# Fitting an antibody to a Bet v I family protein

The surface this antibody Fv covers is made of three loops and the adjoining stretches of strand and helix. It belongs to a Bet v I/Major latex protein domain-containing protein from Hypocreales.

Target sequence: MAALIKSKLLLGQVTRTFKSPISRTWALWSSFGATHLYIAGCTAVELHGFGVGSTRVLTIHGNKMHETLKYIDPDTHSLAYSIADSPGFPATGALGLIQLQKMGQDETEITWKGFADSVTPGAEEGMKQQLAKLYNDSIDKARITLEKETWV

Starting design: VH: QVQLVQSGAEVKKPGASVKVSCKASGYTFTDYYIHWVRQAPGQGLEWMGYIYAKSGTTKYAQNFQDRVTMTRDTSISTAYMELSRLRSDDTAVYYCARSVPSKGFFFDLDYWGQGTTVTVSS VL: DIVMSQSPSSLSASVGDRVTITCKSSQSLHSFFSDKSSLAWYQQKPGKSPKLLIYWGDKLESGVPDRFSGSGSGTDFTLTISSLQPEDFATYYCQQSGSPITFGQGTKLEIK

In silico complex, binder last:
């Protein structure tokens, strides 16, 4: 994992908590093909393949995003995914990193970081603000999913 | 008032290079991108790339990646586009145009230079 | 790269007519981070540089007459001139304004 982010720029990060056991929290966030349950604005997802190298096509606010699973480690509750370059995205070589940490029996910390090889010059602060909004809104959505008492 | 003034017309032979200048005035040059867009006779508009004036960072359209170089000199508020290994189908009017980073990260080209005609013939 | 297709390629109209030009993109131009579209419209008169008319899909550029309007979302966009004036004779281009920028092929508007 360290090699995946070496020489990349940190675009932004958030750290938040869930009132949820780490195993349940990991089950949600590691579900690479179920982003409609936890990514803000995501209404559809298509998963192609499995494991590292699998791809997902997310529909977010009517836009398609193409992402590839690059790293997953259930022992450290960590995963990383690359984001395909696109005209509406002001960064290239983009990569998301999600890490969970057990804080207690029913408390899990999430740290979500965004990295890139480059950012469109002049867009750095706006990108940081937009990623923080996306990450926080997605964590809010995930709380709704995790706090349901049903197994579905 | 915002102005982008380009260098004069050029006639070149195949295989040569051309360097077009674009001098900006009426605004803070380093806060803006300069884009280069060309238009062959009777044809539409073709984006070639940009340079961000503050940093000198460039992005080129894939079709020009191997032949175009964009630079700037902030001391004289001037951007440059150099196209090498010219072919007859590079005959076009070459425009510079500016944009500012917007909240949506969109490249709206709000002011354009007058254009520079480059003719490539034997 | 996103392909931009304009329709019609040319049209003739009279002063006072309502004119509609359409632009279709090969993929959605809705922004990942906003509710705005990465689409702009330009006017180009013979021998002149293009002039920005509309940005963000529907936002009128300062100094552009309000008879010009933009509409649409996703992949389908429209430029409308509500009452054509003699000075509106020109070629019109749509542009997806993300990176890399791409333009439509143009629509030539001729005075009948």
């Amino acid at each position: 994992m360290a090699a995946l982010i070496k020489s990349k720029l940190l675009l932004g990060q958030v750290t938040r908590t869930f009132k949820s056991p780490i195993s349940r929290t990991w089950a949600l966030w590691s579900s690479f093909g179920a982003t409609h349950l936890y990514i803000a604005g995501c209404t559809a997802v298509e998963l192609h393949g499995f494991g590292v190298g699998s791809t997902r096509v997310l529909t977010i606010h009517g836009n398609k995003m193409h992402e590839t699973l690059k790293y997953i480690d259930p022992d450290t509750h960590s995963l990383a995914y690359s984001i395909a370059d696109s005209p509406g995205f002001p960064a290239t070589g983009a990569l998301g990193l999600i890490q969970l940490q057990k804080m207690g029996q029913d408390e899990t910390e999430i740290t979500w970081k965004g990295f890139a090889d480059s950012v469109t010059p002049g867009a750095e602060e706006g990108m940081k603000q937009q990623l923080a909004k996306l990450y926080n809104d997605s964590i809010d959505k995930a709380r709704i999913t995790l706090e349901k008492e049903t197994w579905v | 008032q915002v102005q982008l003034v380009q260098s004069g017309a050029e006639v070149k032979k195949p295989g040569a290079s051309v360097k077009v200048s674009c001098k900006a005035s009426g605004y803070t040059f380093t806060d803006y991108y300069i884009h280069w867009v060309r238009q062959a006779p009777g044809q539409g508009l073709e984006w070639m790339g940009y340079i961000y004036a503050k940093s000198g960072t460039t992005k080129y359209a894939q079709n020009f990646q191997d032949r175009v170089t964009m630079t700037r000199d902030t001391s004289i508020s001037t951007a440059y586009m150099e196209l090498s290994r010219l072919r007859s189908d590079d005959t076009a009017v070459y425009y510079c145009a500016r944009s500012v980073p917007s909240k949506g990260f969109f490249f709206d080209l709000d002011y354009w230079g007058q254009g520079t005609t480059v003719t490539v013939s034997s | 790269d996103i392909v931009m297709s304009q329709s019609p390629s040319s049209l003739s109209a009279s002063v006072g007519d309502r004119v509609t030009i359409t632009c279709k993109s090969s993929q959605s131009l809705h922004s990942f981070f906003s509710d705005k579209s990465s689409l702009a419209w330009y006017q180009q008169k013979p021998g002149k540089s293009p002039k920005l008319l509309i940005y963000w899909g529907d936002k009128l550029e300062s100094g552009v007459p309000d008879r010009f309007s933009g509409s649409g979302s996703g992949t389908d966009f429209t430029l409308t001139i509500s009452s054509l004036q003699p000075e509106d004779f020109a070629t019109y281009y749509c542009q997806q304004s993300g990176s890399p920028i791409t333009f439509g092929q143009g629509t030539k508007l001729e005075i009948k």

All structures and binding outcomes here are predictions, with no measurements behind them. Numbering is sequential along each chain. Antibody residues carry HC (heavy chain) or LC (light chain), and unprefixed residues are the target's. Each design is built from and compared with the baseline, the best design so far.

## The surface around F89 and M127

What follows from HC Y52F + HC F105T + LC S31T? The model finds binding less likely and cannot place the antibody reliably. In the baseline, HC Y52 rests on P121 and G122, the LC S31 backbone hydrogen-bonds to N63, and HC F105 covers P90, A123, G126, M127 and Q130. Threonine is probably too small for that last patch, though any of the substitutions could be responsible.

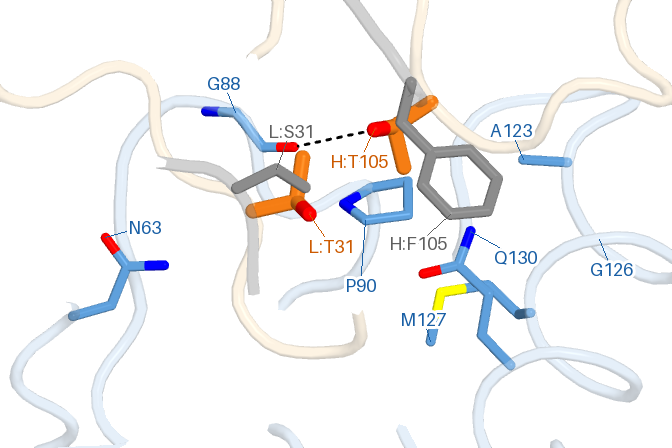
HC F105T and LC S31T near N63, P90 and M127, with old side chains gray, new ones orange and target residues blue. Dashes in these pictures mark polar contacts in a single prediction; the discussion ignores those that don't recur across predictions.

How does LC F32M fare alone? It is about as likely to bind, by the model, so the baseline stays. Methionine loses contact with F89 but keeps I60, M65 and L134, suggesting that a flexible hydrophobic chain can stand in for the ring.

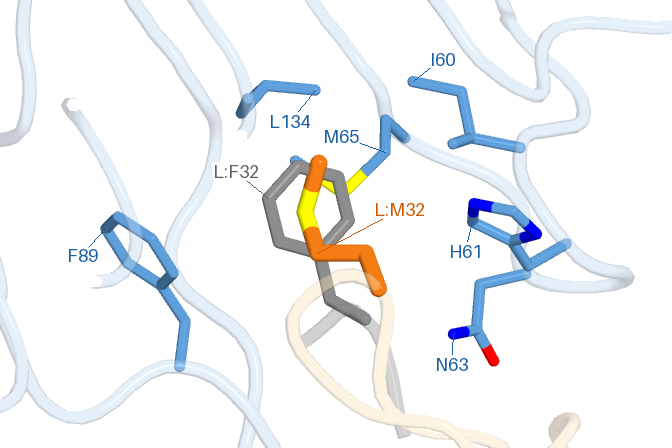
LC F32M among I60, M65, F89 and L134.

What about HC S55R + LC S31T + LC F33W? Binding is predicted to be less likely. Beforehand, HC S55 only grazes P121, LC S31 bonds to N63, and LC F33 lies against F89, M127 and Q130. Each replacement is bulkier, so crowding is possible, but there is no dependable structure to check.

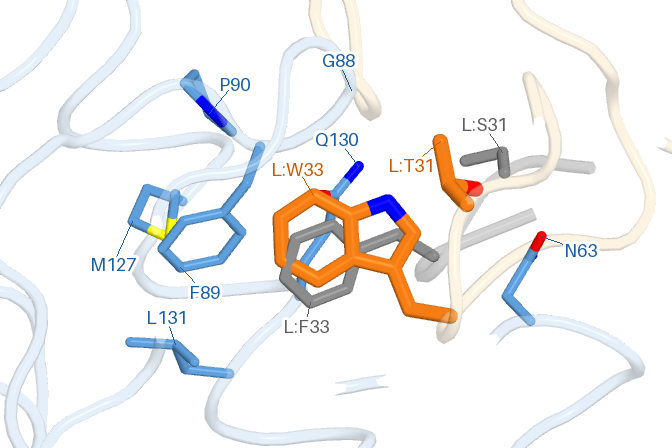
LC F33W and LC S31T near N63, F89, M127 and Q130.

## The H61 and P121 loops and the nearby helix

What does HC Y33H + LC H30N do? It makes binding far more likely in the model and becomes the baseline. HC H33 gives up tyrosine's packing against T120 but keeps the hydrogen bond to the P121 backbone. LC N30 retains its backbone bond to N63, and the LC F32 backbone gains one to H61. Compact polar residues may suit these loops, though neither substitution can take sole credit.

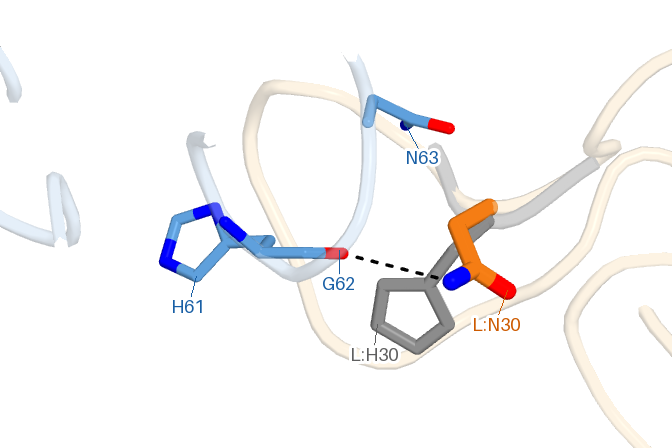
LC H30N beside H61, G62 and N63.

Where does HC G104D lead? This design is more likely to bind, by the model, and is carried forward. Neither glycine nor aspartate touches the target steadily, so the effect may come through the shape of CDR-H3. The neighboring HC K103 gains a backbone hydrogen bond to Q130, LC F33 reaches P90, and LC F32 meets G88 while losing its H61 bond.

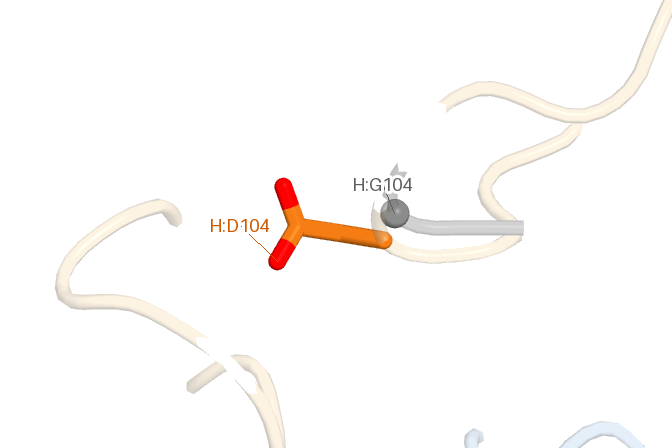
HC G104D, with no target residue close enough to draw.

How does HC Y50M + HC F107T compare? The model rates it far less likely to bind. The rings of HC Y50 and HC F107 lean on P121 and T120 respectively, and neither replacement holds a steady contact. LC F33 also leaves P90, and new packing of HC P101 against G122 apparently cannot compensate.

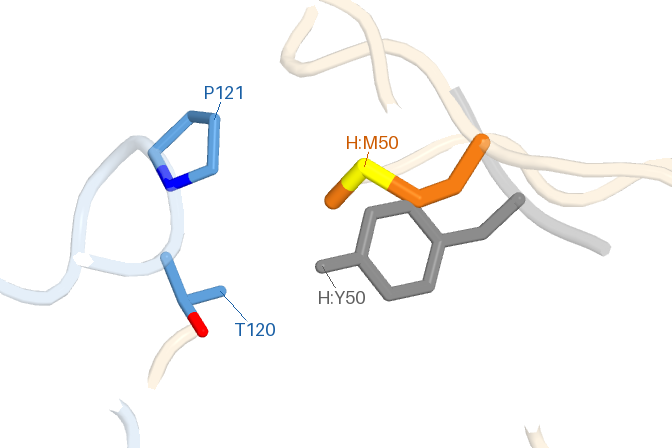
HC Y50M near T120 and P121.

## The M65 strand and the surrounding loops

What happens with HC D104G + LC F32W + LC S99G? The predicted likelihood of binding falls. LC W32 trades G88 for K64, and LC G99 loses a backbone-to-backbone hydrogen bond with P87. HC G104 merely brushes the helix, while HC K103 releases Q130, HC F105 leaves A123 and HC Y50 leaves P121. Undoing the earlier aspartate substitution plausibly contributes.

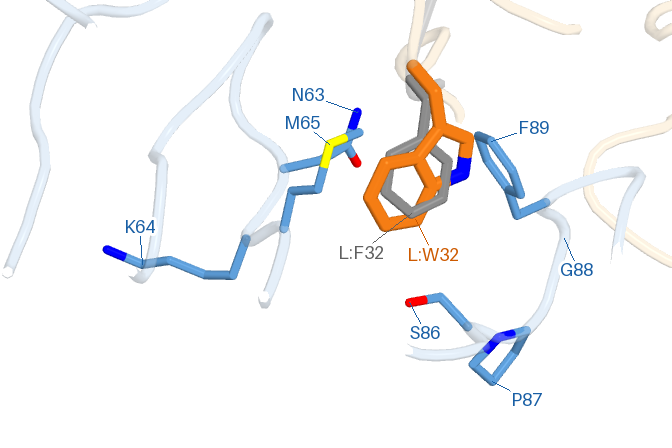
LC F32W near K64, M65, S86 and F89.

And HC Y52E + LC F32D + LC F33L? Binding becomes far less likely by the model, which settles on no trustworthy arrangement. The substitutions remove rings from P121, M65 and M127 respectively. Two also put negative charges against largely nonpolar surfaces, where shedding water would probably be costly.

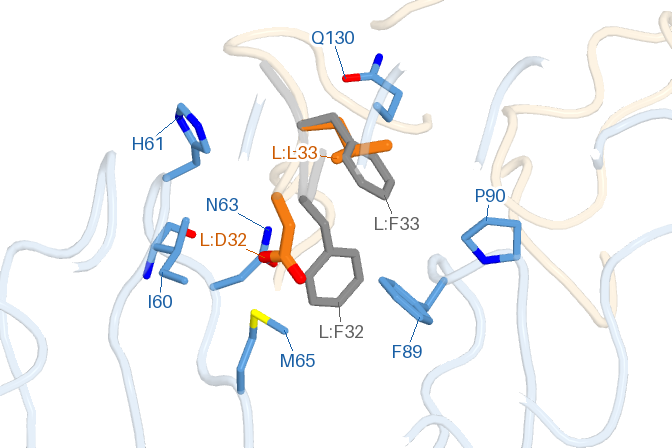
LC F32D and LC F33L laid onto the baseline's pose, near M65, F89 and Q130.

What is the effect of HC H33L alone? The design is far less likely to bind, according to the model. Leucine touches P121 but cannot hydrogen-bond to its backbone, as histidine and tyrosine both do. The contacts of HC Y52 with G122, HC K103 with Q130 and LC F33 with P90 also vanish, suggesting that this bond helps position the wider interface.

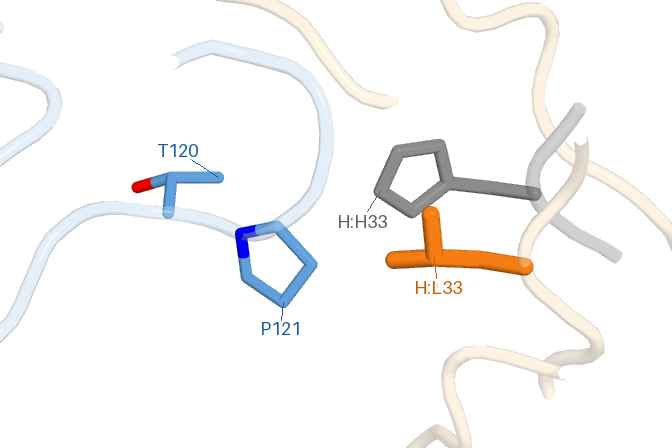
HC H33L beside T120 and P121.

## The P87 loop and the helix face

What comes of HC D104F + HC L109F + LC G98W? The model judges binding more likely, making this the baseline. LC W98 spreads over P87 and G88, where glycine hardly reaches. HC F104 only skims Q130, and HC position 109 has no steady contact before or after.

Elsewhere, HC P101 gains A123, LC F32 swaps F89 for K64, HC Y50 leaves P121, and LC S31 loses its N63 bond. The tryptophan's broad ring is a plausible source of the gain, but it is not tested alone.

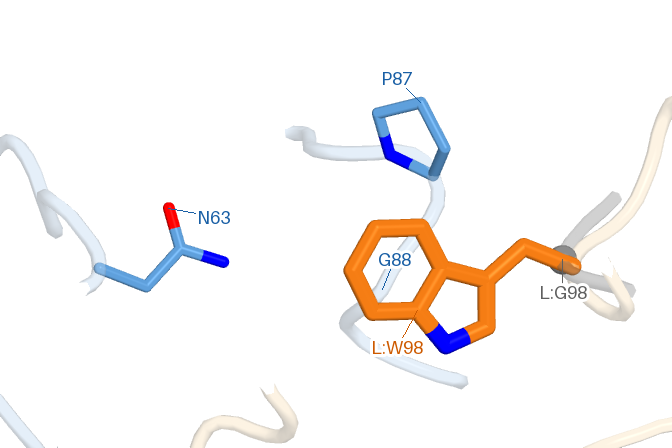
LC G98W near N63, P87 and G88.

How about HC T57I + HC F105M + LC S34G? This one is less likely to bind, by the model. HC I57 still meets P121, and LC G34 stays at the fringe of H61. HC M105 loses A123 and Q130, so methionine may cover the helix less well than a ring, even though LC F33 now reaches L131 and L134.

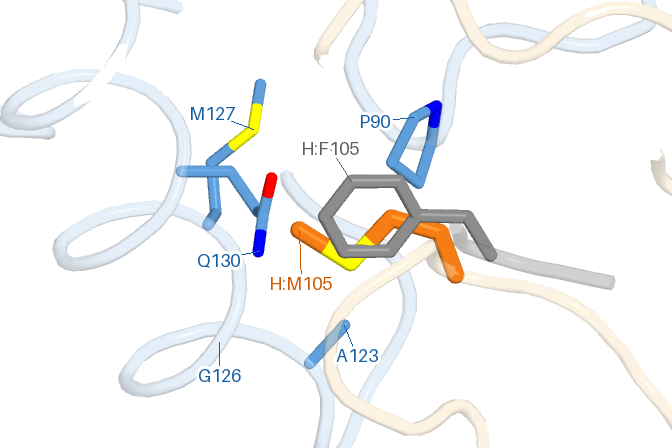
HC F105M near P90, A123, M127 and Q130.

## Along the loops and the K64 backbone

What does HC Y52W + HC K103H + LC N30L bring? It lowers the modelled chance of binding. HC W52 keeps P121 and G122, and HC H103 keeps the backbone bond to Q130. LC L30 retains N63 and rests against G62, but lacks the amide that bonds to the H61 backbone, a possible cause of the decline.

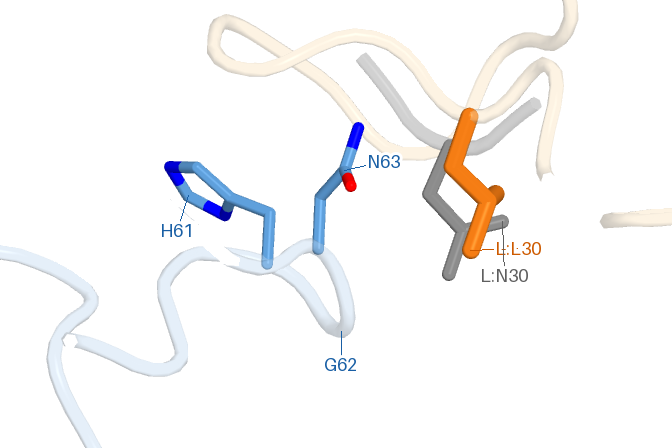
LC N30L beside H61, G62 and N63.

Where does HC Y52I + LC N30D + LC S34D stand? By the model, it is far less likely to bind. HC I52 keeps its partners. LC D30, whose charged side chain cannot donate a hydrogen bond, loses the H61 backbone, although LC D34 bonds to H61 through its own backbone. HC Y50 replaces HC H33 in bonding to P121, and HC K103 loses Q130, so the cost may be spread across both chains.

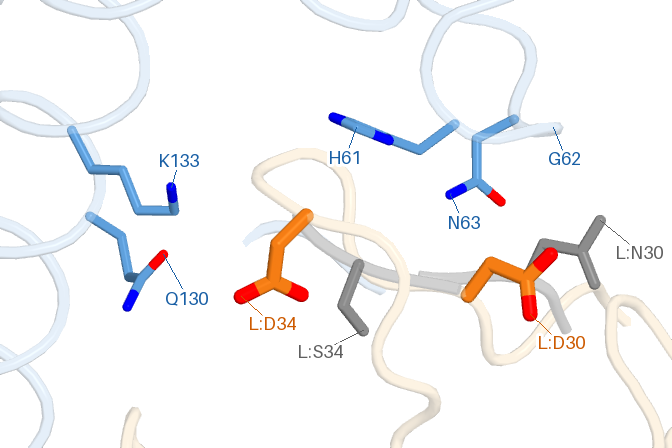
LC N30D and LC S34D near H61, N63 and K133.

What results from HC F105H + LC F32N? Binding is far less likely in the prediction, and the antibody shifts position. HC H105 keeps only P90, abandoning the helix. LC N32 leaves M65 and forms hydrogen bonds with K64 and S86. These new polar bonds apparently do not repay the lost hydrophobic packing.

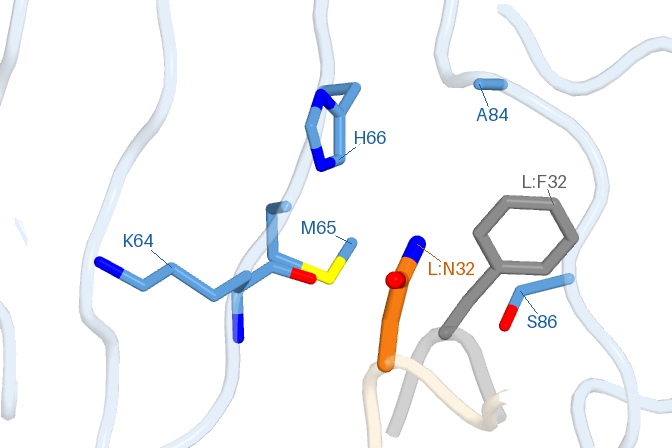
LC F32N near K64, M65 and S86, with the old binder laid onto the new pose.

How does HC H33L + HC Y52F + LC W98M turn out? The model again finds binding far less likely. HC F52 and LC M98 preserve their predecessors' contacts, whereas HC L33 loses the bond to P121. Since HC H33L is very unfavorable alone, it is the leading suspect.

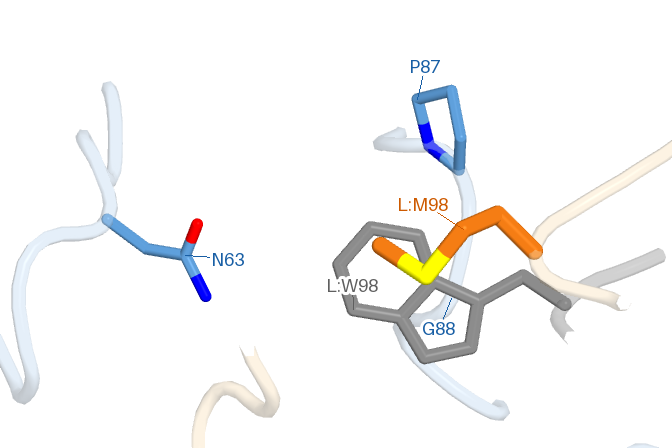
LC W98M near N63, P87 and G88.

What of LC S34N + LC S99D? The pair is less likely to bind, by the model. Before and after, these positions only graze H61 and P87 respectively. LC F32 loses K64, but the contacts offer no clear explanation.

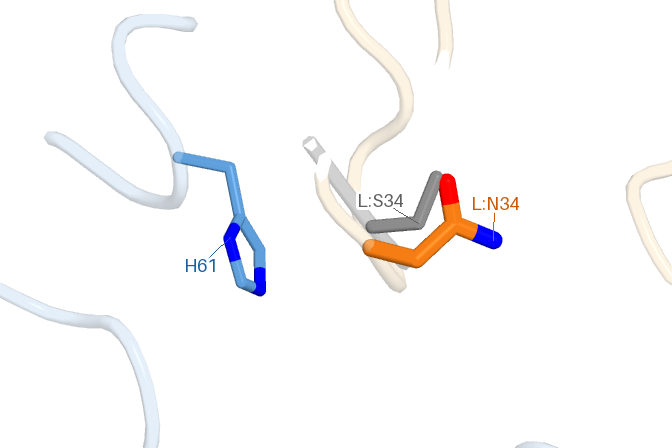
LC S34N beside H61.

## The whole interface

The best design carries HC Y33H + HC G104F + HC L109F + LC H30N + LC G98W relative to the start, and the model rates it far more likely to bind, with a confidently predicted interface.

Its sequence: VH: QVQLVQSGAEVKKPGASVKVSCKASGYTFTDYHIHWVRQAPGQGLEWMGYIYAKSGTTKYAQNFQDRVTMTRDTSISTAYMELSRLRSDDTAVYYCARSVPSKFFFFDFDYWGQGTTVTVSS VL: DIVMSQSPSSLSASVGDRVTITCKSSQSLNSFFSDKSSLAWYQQKPGKSPKLLIYWGDKLESGVPDRFSGSGSGTDFTLTISSLQPEDFATYYCQQSWSPITFGQGTKLEIK

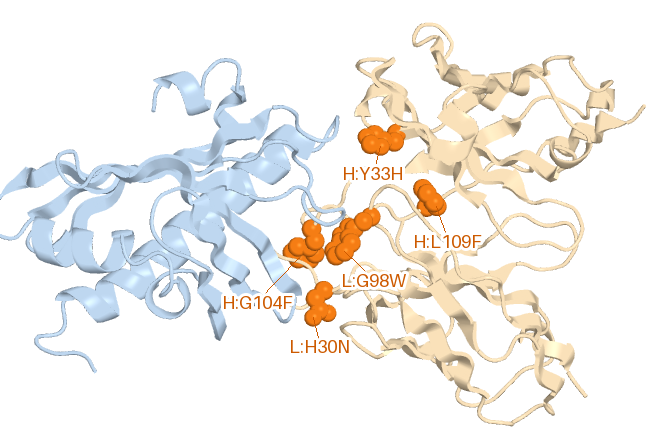
The final complex, with the target pale blue, the binder pale orange and side chains that differ from the start as orange spheres.

The predictions favor compact hydrogen-bond donors facing the target's loop backbones: HC H33 at P121 and LC N30 at H61. They also favor broad hydrophobic cover, with HC F105 on P90 and the helix, LC F33 on F89 and M127, HC Y52 on P121, HC F107 on T120, and LC W98 on P87 and G88. Most of these rings are changed only in combination, so their individual worth is uncertain. At LC position 32, beside M65, methionine does about as well as phenylalanine in the starting design.

The clearest thing to avoid, by the model, is leucine at HC position 33. Designs also fare worse when they trade contacting rings for small polar or acidic residues, remove the donor at LC position 30, or keep glycine at HC position 104.